# Designing a nanobody against a Streptomyces DUF7683 domain

An exposed stretch of beta strands poses a mixed chemical problem. This site intersperses hydrophobic side chains with acidic and polar ones, and a binder must cover the former without leaving buried charges or backbone groups unpaired. The target is a DUF7683 domain-containing protein from an unclassified Streptomyces, and the binder is a nanobody.

Target sequence: MIIYVVTEFDKATEELLSEVQLENPDGTELAQLFNEPLNTFVNSYPIGTKEAEALATRYGLKFDLTKNNYFLDPYSEGA

Starting nanobody: DVQLQASGGGSVQAGGSLRLSCVASQNVYSFDSLGWYRQVPGSQRERVALILNGRPYYAGSVEGRFTISRDNAKNSIYLQMNNLKPEDSAVYYCRASSGGAYWGQGTQVTVSS

Folding the sequences together gives this model.
């Protein structure tokens, strides 16, 4: 099982501010949003304006791209 | 005021194993997430493994090789690292989070070929 976490970093300090697990994620939709094949969608992906608008609409997230950097982080659940 | 102390790093040849430990000054059940991150100088910290809501999760690059765990009686988080590769060389940091993040001081892992 794959979970997807949005991580938030302060641009000025580079501190990790928050981690939010996406609820009921659609991995195929997410991979398409980041222009990746699903089977290689395993890295950490920067969230720009386009991605933030889509994620806000689909998952109800709020972004402040002027103050923070955001990444989409897929994780595999361990056995 | 939460304090985390990481230990167990060292030098090992490729294919080897190391076990990292991180002792918290408070009960680790009070945090929403517990994890291990790593950093090579000049780069941003990279996720390695996470316990989120009691379940373990891994970055794809370490899946099947690394195991994160916790021992709530000892307020500790562990990272068992098997089949180590040179690209695993980094300073490893443990992390606990509940609204904000607390970081341990790093422990160096060096994997030589």
């Amino acid at each position: 099982m794959i979970i997807y976490v949005v991580t938030e970093f302060d641009k000025a300090t580079e501190e990790l501010l928050s981690e939010v697990q996406l609820e009921n994620p659609d991995g195929t939709e997410l991979a398409q949003l980041f222009n990746e094949p699903l089977n290689t969608f395993v890295n950490s992906y920067p969230i720009g304006t386009k991605e933030a608008e889509a994620l806000a609409t689909r998952y109800g997230l709020k972004f402040d791209l002027t103050k923070n950097n955001y990444f989409l982080d897929p994780y595999s659940e361990g056995a | 005021d939460v304090q985390l102390q990481a230990s167990g790093g060292g030098s090992v040849q490729a294919g080897g194993s190391l076990r990292l430990s991180c002792v918290a000054s408070q009960n680790v059940y009070s945090f929403d997430s517990l994890g291990w991150y790593r950093q090579v100088p000049g780069s941003q910290r990279e996720r390695v493994a996470l316990i989120l809501n009691g379940r373990p999760y891994y970055a794809g690059s370490v899946e099947g090789r690394f195991t994160i765990s916790r021992d709530n009686a000892k307020n500790s988080i562990y990272l068992q690292m098997n089949n180590l590769k040179p690209e695993d060389s980094a300073v490893y940091y443990c992390r606990a989070s509940s609204g904000g993040a607390y970081w341990g001081q790093g422990t160096q892992v060096t994997v030589s070929s």

All structures and binding changes here are computed, and none has been checked by experiment. Numbering runs sequentially along each chain, without an antibody scheme, and CDR1 to CDR3 are the nanobody's variable loops. Each variant mutates the working design, the best binder so far. Initially this is the starting nanobody, which the modelling cannot place reliably on the target.

## 1. Ala59 to Val, Ser97 to Asp

Following these mutations, the complex shows impaired predicted binding. The binder gains a branched side chain in CDR2 and a negative charge in CDR3, but its placement remains uncertain, so no contact explains the decline. The starting design stays.

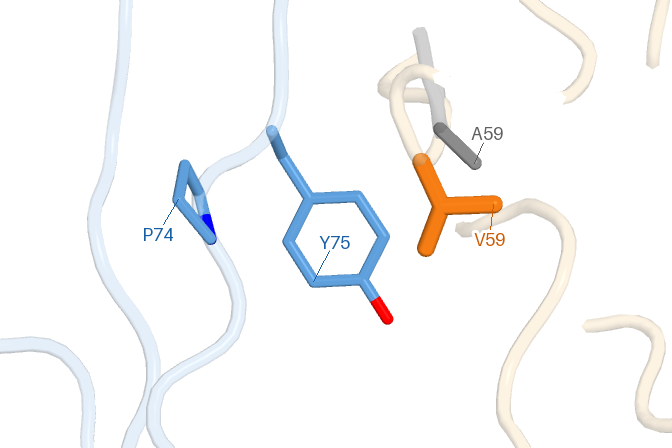
Binder Ala59 to Val with target Pro74 and Tyr75; close-ups show old side chains in gray, new ones in orange and target residues in blue. The close-ups each come from a single predicted structure, whose polar contacts are dashed; the text follows the consensus of the predictions, so the two can differ.

## 2. Arg55 to Asn, Ala59 to Trp

Binding with these CDR2 mutations is predicted to worsen. They remove a positive charge and add a bulky ring, but again there is no trustworthy arrangement to interpret. Neither is kept.

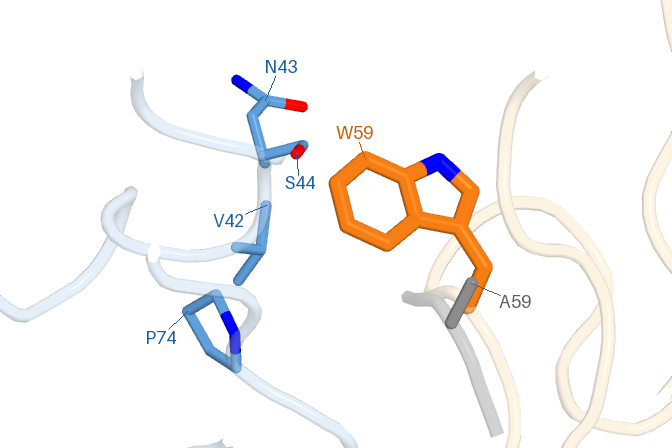
Binder Ala59 to Trp with target Val42, Asn43, Ser44 and Pro74.

## 3. Arg55 to Leu, Arg95 to Val

Were the binder to take on both mutations, the expected result would be improved binding. A credible complex emerges, with Leu55 in CDR2 grazing target Glu77 and Val95 in CDR3 grazing target Leu16. Such light contacts do little to explain the gain. This becomes the working design.

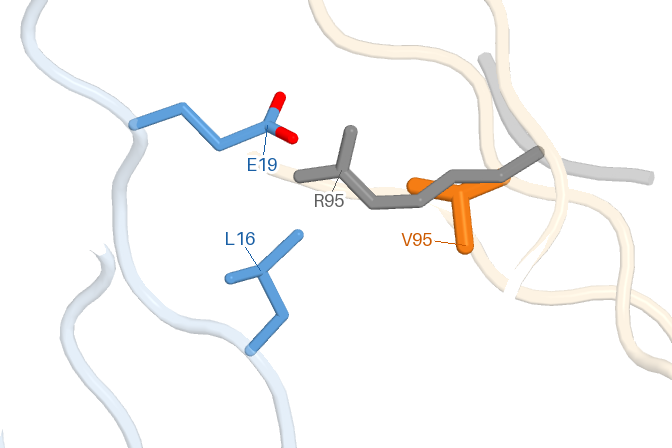
Binder Arg95 to Val with target Leu16 and Glu19.

## 4. Leu55 to Thr, Ser97 to Leu

Following this pair, the modelled complex shows improved binding. Ser97 only brushed target Glu19, whereas Leu97 rests against target Leu16, Ser18 and Glu19, plausibly burying more nonpolar surface. Thr55 also meets target Glu77 more fully. Both mutations carry forward, despite a lost backbone hydrogen bond between binder Pro56 and target Gly78.

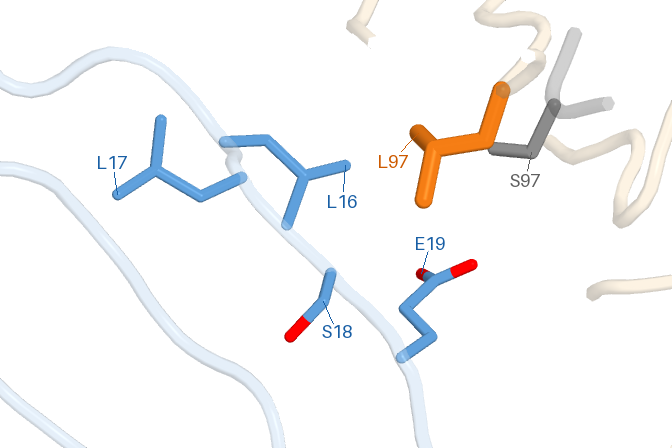
Binder Ser97 to Leu with target Leu16 through Glu19.

## 5. Tyr58 to Ile, Leu97 to Tyr

Predicted binding with these mutations worsens sharply. Ile58 keeps the backbone hydrogen bond to target Ser76 but loses contact with Gly78. Tyr97 hydrogen-bonds to the backbone of target Leu17, yet both it and binder Tyr37 leave target Leu16. Uncovering that hydrophobic side chain may outweigh the new bond. The variant is dropped.

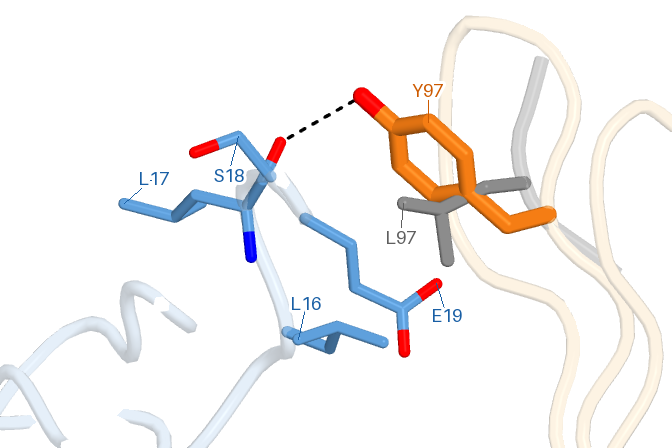
Binder Leu97 to Tyr with target Leu16 through Glu19.

## 6. Leu52 to Thr, Leu97 to Ala

Were the binder to adopt these mutations, the predicted result would be a large loss of binding. Leu52 in CDR2 lay against target Gln21, and Leu97 against the Leu16 patch. With both shortened, the binder can no longer be placed reliably, perhaps for lack of hydrophobic contact. Both leucines stay.

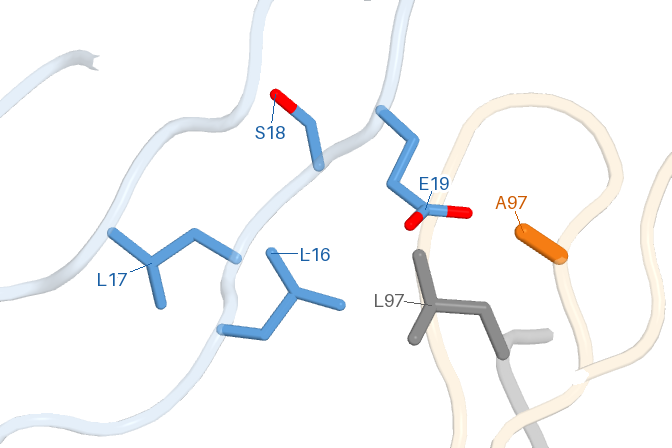
Binder Leu97 to Ala with target Leu16 through Glu19.

## 7. Ala59 to Pro, Leu97 to Val

Following these changes, the complex shows impaired computed binding. Pro59 meets target Tyr75 more closely than alanine did, but the shorter Val97 only skims target Leu16 and Glu19. Binder Arg47 gains a salt bridge to target Glu19 while giving up contacts with Val42 and Asp73. The trade appears unfavorable, and the working design stands.

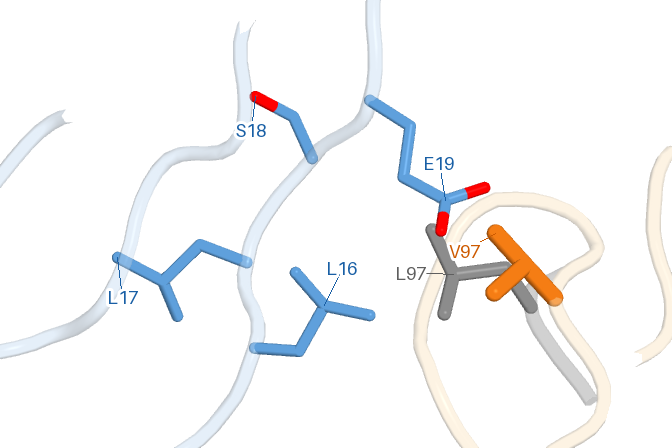
Binder Leu97 to Val with target Leu16 through Glu19.

## 8. Tyr58 to Ala, Val95 to Arg

Binding with this pair is predicted to hold. Ala58 loses contact with target Gly78 but retains the bond to Ser76, which needs only backbone atoms. Arg95 lies against target Leu16 and forms a salt bridge with Glu19. Gains and losses may cancel, and the working design is unchanged.

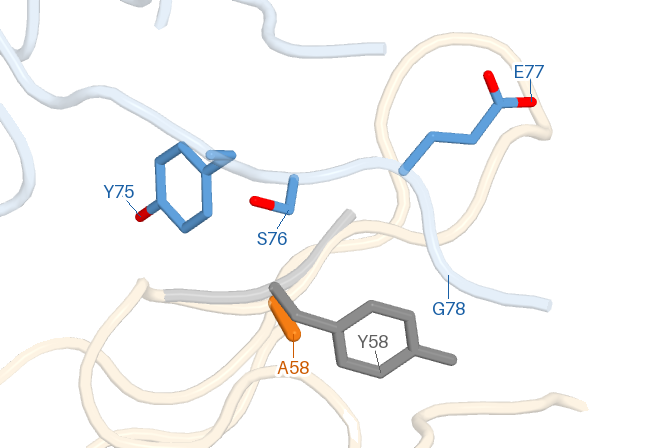
Binder Tyr58 to Ala with target Tyr75 through Gly78.

## 9. Pro56 to Asp, Leu97 to Glu

Were the binder to acquire these acids, the expected result would be much weaker binding. The original residues sat near target Glu77 and Glu19, respectively, so charge repulsion is a reasonable suspect. The variant has no dependable placement in which to check this, and it is set aside.

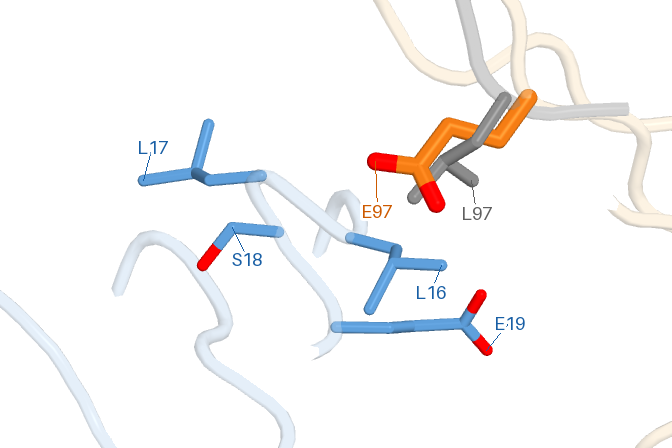
Binder Leu97 to Glu with target Leu16 through Glu19.

## 10. Leu52 to His, Tyr58 to Leu

Following these mutations, the complex shows severely impaired predicted binding. The old side chains touched target Gln21 and Gly78, but the new complex is too uncertain to reveal what replaces those contacts. Neither mutation is retained.

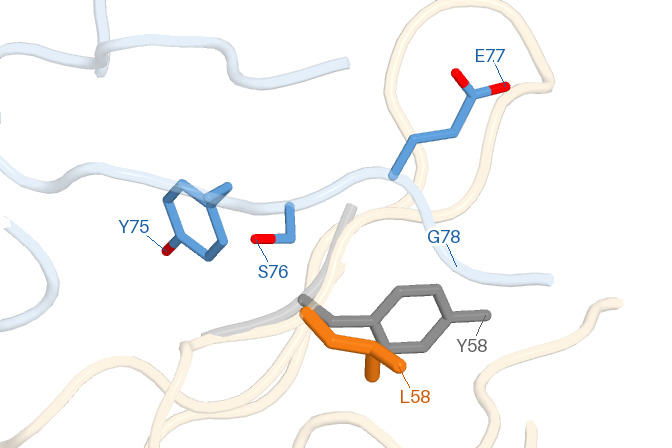
Binder Tyr58 to Leu with target Tyr75 through Gly78.

## 11. Ser33 to Tyr, Leu97 to Thr

Modelled binding with these mutations worsens greatly. In CDR1, Ser33 hydrogen-bonded to target Glu19, while Tyr33 bonds to the backbone of Glu19 and Gln21. The smaller, more polar Thr97 makes only glancing contact with target Leu16 and Glu19. Extra hydrogen bonding apparently cannot make up the difference, and the variant is discarded.

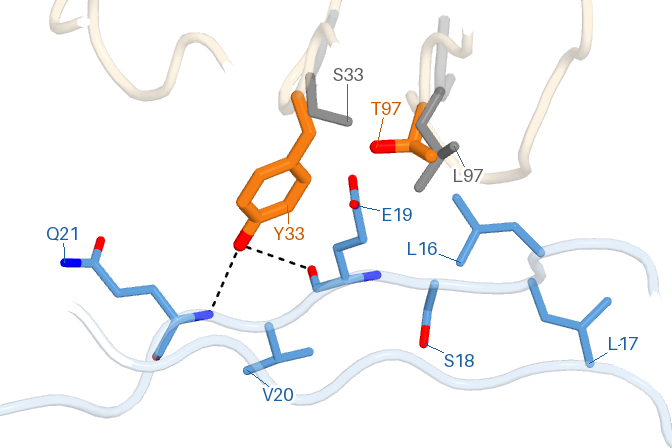
Binder Leu97 to Thr and Ser33 to Tyr with target Leu16 through Gln21.

## 12. Tyr57 to Ile, Leu97 to His

Were the binder to take on this pair, the computed result would be a loss of binding. Ile57 in CDR2 keeps tyrosine's contacts with target Ile3 and Tyr75, though not Glu77. His97 exchanges leucine's packing for a hydrogen bond to the backbone of target Leu17, probably a poor bargain. The working design remains.

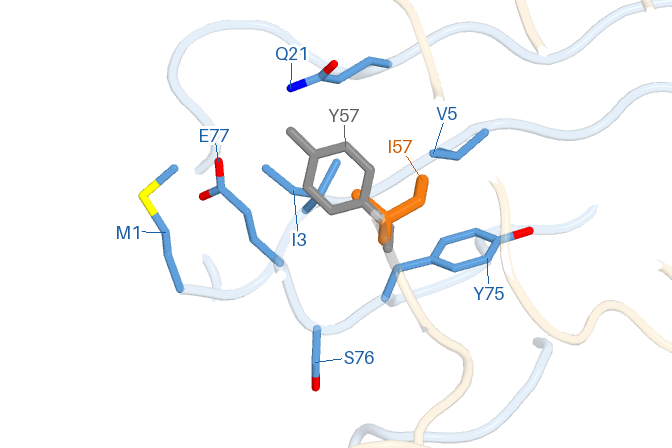
Binder Tyr57 to Ile with target residues including Ile3, Tyr75 and Glu77.

## 13. Ser33 to Lys, Tyr57 to Trp

Following these substitutions, the complex shows impaired predicted binding. Lys33 bonds to the backbone of target Glu19 without forming a salt bridge. Trp57 keeps tyrosine's partners and adds target Met1, Ile2 and Ser76. The broader contact does not account for the decline, though an unpaired lysine charge might. Neither is kept.

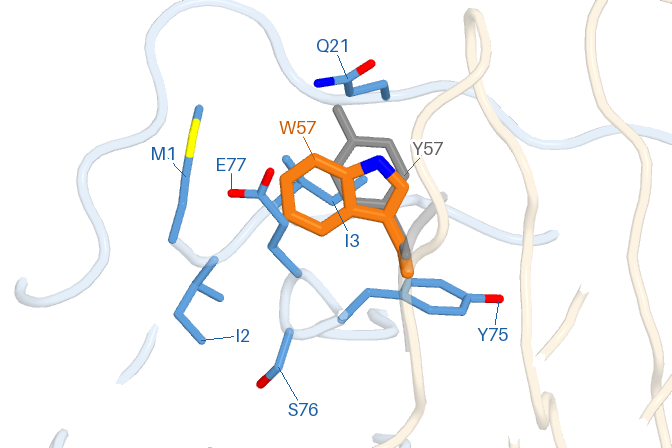
Binder Tyr57 to Trp with target residues including Met1, Ile3 and Tyr75.

## 14. Pro56 to Lys, Tyr57 to Met

Binding with these mutations is predicted to improve greatly. Pro56 only brushed the target's C-terminal stretch, whereas Lys56 makes a backbone hydrogen bond with Gly78 and rests against Ala79. Flexible, nonpolar Met57 keeps target Ile3 and Tyr75 covered while releasing Glu77.

Binder Tyr58 gains a bond to the backbone of target Ala79, and binder Leu97 shifts from target Glu19 to Leu17. Better backbone pairing may drive the gain, although the two mutations cannot be credited separately. This becomes the working design.

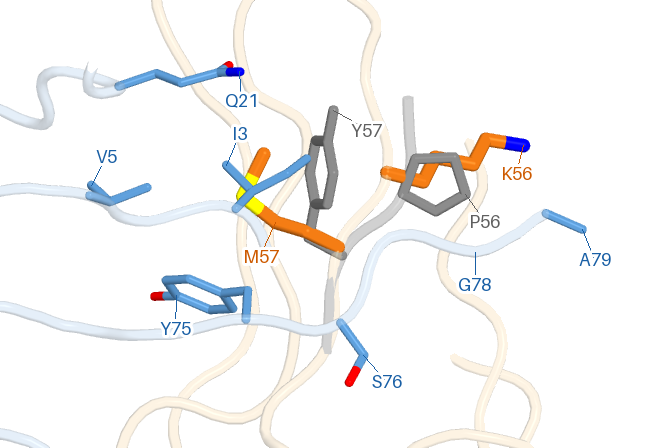
Binder Tyr57 to Met and Pro56 to Lys with target residues including Ile3, Tyr75, Gly78 and Ala79.

## 15. Leu50 to Pro, Leu97 to Val

Were the binder to adopt both, the predicted result would be a steep loss of binding. Leu50 in CDR2 spans target Glu19 and Tyr75, but proline reaches only Tyr75. Val97 keeps target Leu16 and loses Leu17 and Ser18. Both replacements seem too short, and the leucines stay.

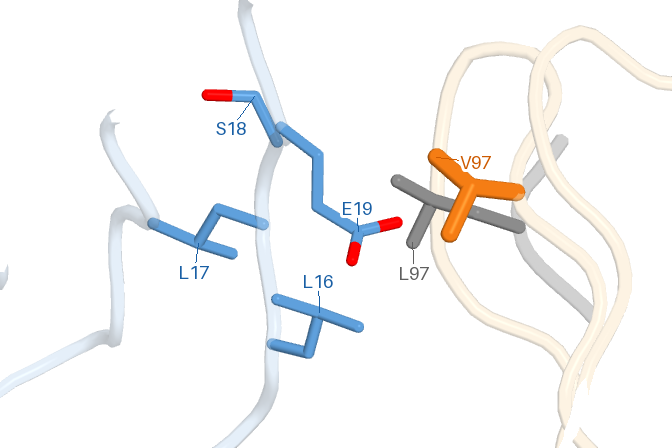
Binder Leu97 to Val with target Leu16 through Glu19.

## 16. Leu50 to Pro, Leu52 to Phe

Following this pair, the complex shows heavily impaired computed binding. Both leucines lay against target Glu19, and without them the binder's position becomes uncertain. Proline may distort the backbone, or phenylalanine may crowd the interface. The variant is dropped.

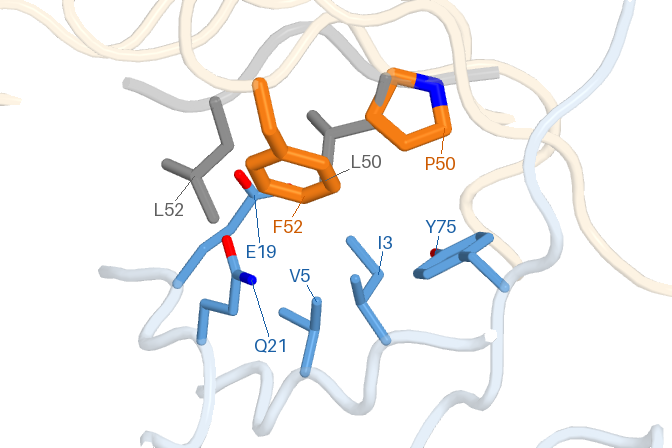
Binder Leu52 to Phe and Leu50 to Pro with target residues including Glu19, Gln21 and Tyr75.

## 17. Met57 to Glu, Leu97 to Val

Predicted binding with these mutations worsens markedly. Glu57 still touches target Ile3 and Tyr75 and bonds to the backbone of Glu77, but brings its charge close to that residue's own, likely causing repulsion. Binder Lys56 and Tyr58 lose target Ala79, and Val97 again loses target Leu17 and Ser18. The working design stands.

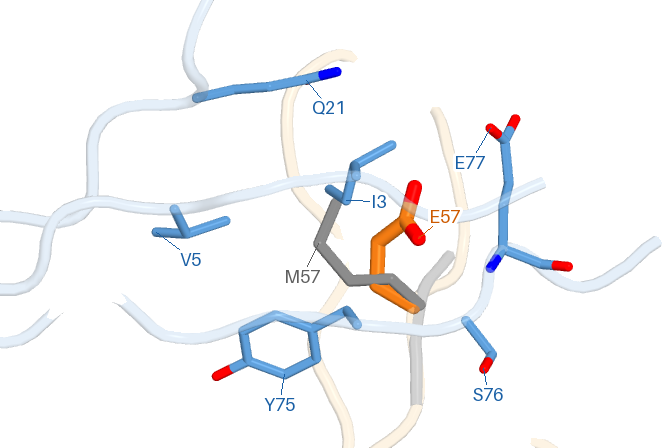
Binder Met57 to Glu with target residues including Ile3, Tyr75 and Glu77.

## 18. Leu50 to His, Ala101 to Phe

Were the binder to take on these rings, the expected result would be a large loss of binding. His50 keeps target Tyr75 but, like proline, loses Glu19, which may be costly. Phe101 in CDR3 contacts target Leu16, as alanine already did. Neither carries forward.

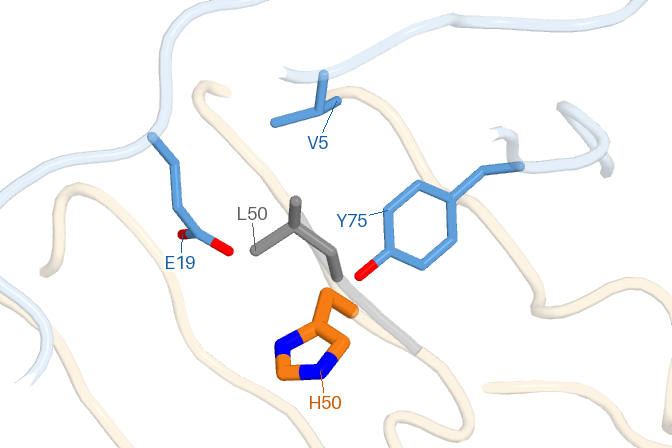
Binder Leu50 to His with target Val5, Glu19 and Tyr75.

## What this target asks of a binder

The best design is variant 14, which differs from the start at Thr55, Lys56, Met57, Val95 and Leu97. It has a confidently modelled interface and far better predicted binding.

Final nanobody: DVQLQASGGGSVQAGGSLRLSCVASQNVYSFDSLGWYRQVPGSQRERVALILNGTKMYAGSVEGRFTISRDNAKNSIYLQMNNLKPEDSAVYYCVALSGGAYWGQGTQVTVSS

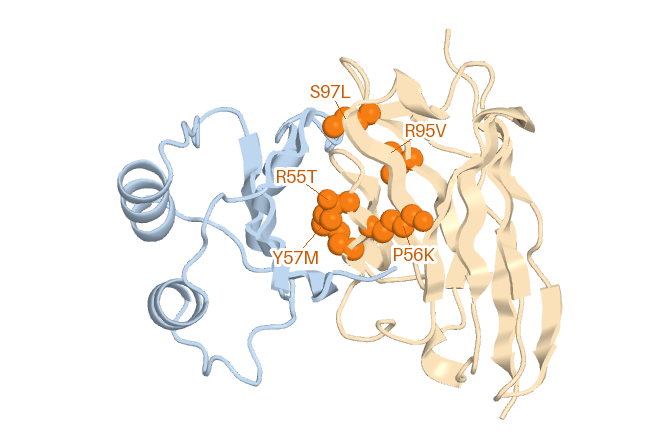
The final complex, with the target pale blue, the binder pale orange and side chains that differ from the start as orange spheres.

Because the mutations come in pairs, preferences at single positions are inferences. The predictions favor backbone pairing of binder Lys56 and Tyr58 with target Ser76, Gly78 and Ala79. Between them, position 57 suits a flexible, nonpolar side chain covering target Ile3 and Tyr75, while binder Thr55 rests against target Glu77.

They also favor leucine at binder position 97, against target Leu16 through Ser18, with binder Ala101 and framework Trp103 helping to cover Leu16. Binder Leu50 and Leu52 lie against target Glu19, to which the small, polar binder Ser33 hydrogen-bonds. Framework Arg47 supplies a salt bridge to target Asp73.

The predictions disfavor new acids near target Glu19 or Glu77, and shorter, polar or aromatic replacements for the binder's three interface leucines. Here an added hydrogen bond appears to be a poor substitute for a well-fitted hydrophobic side chain.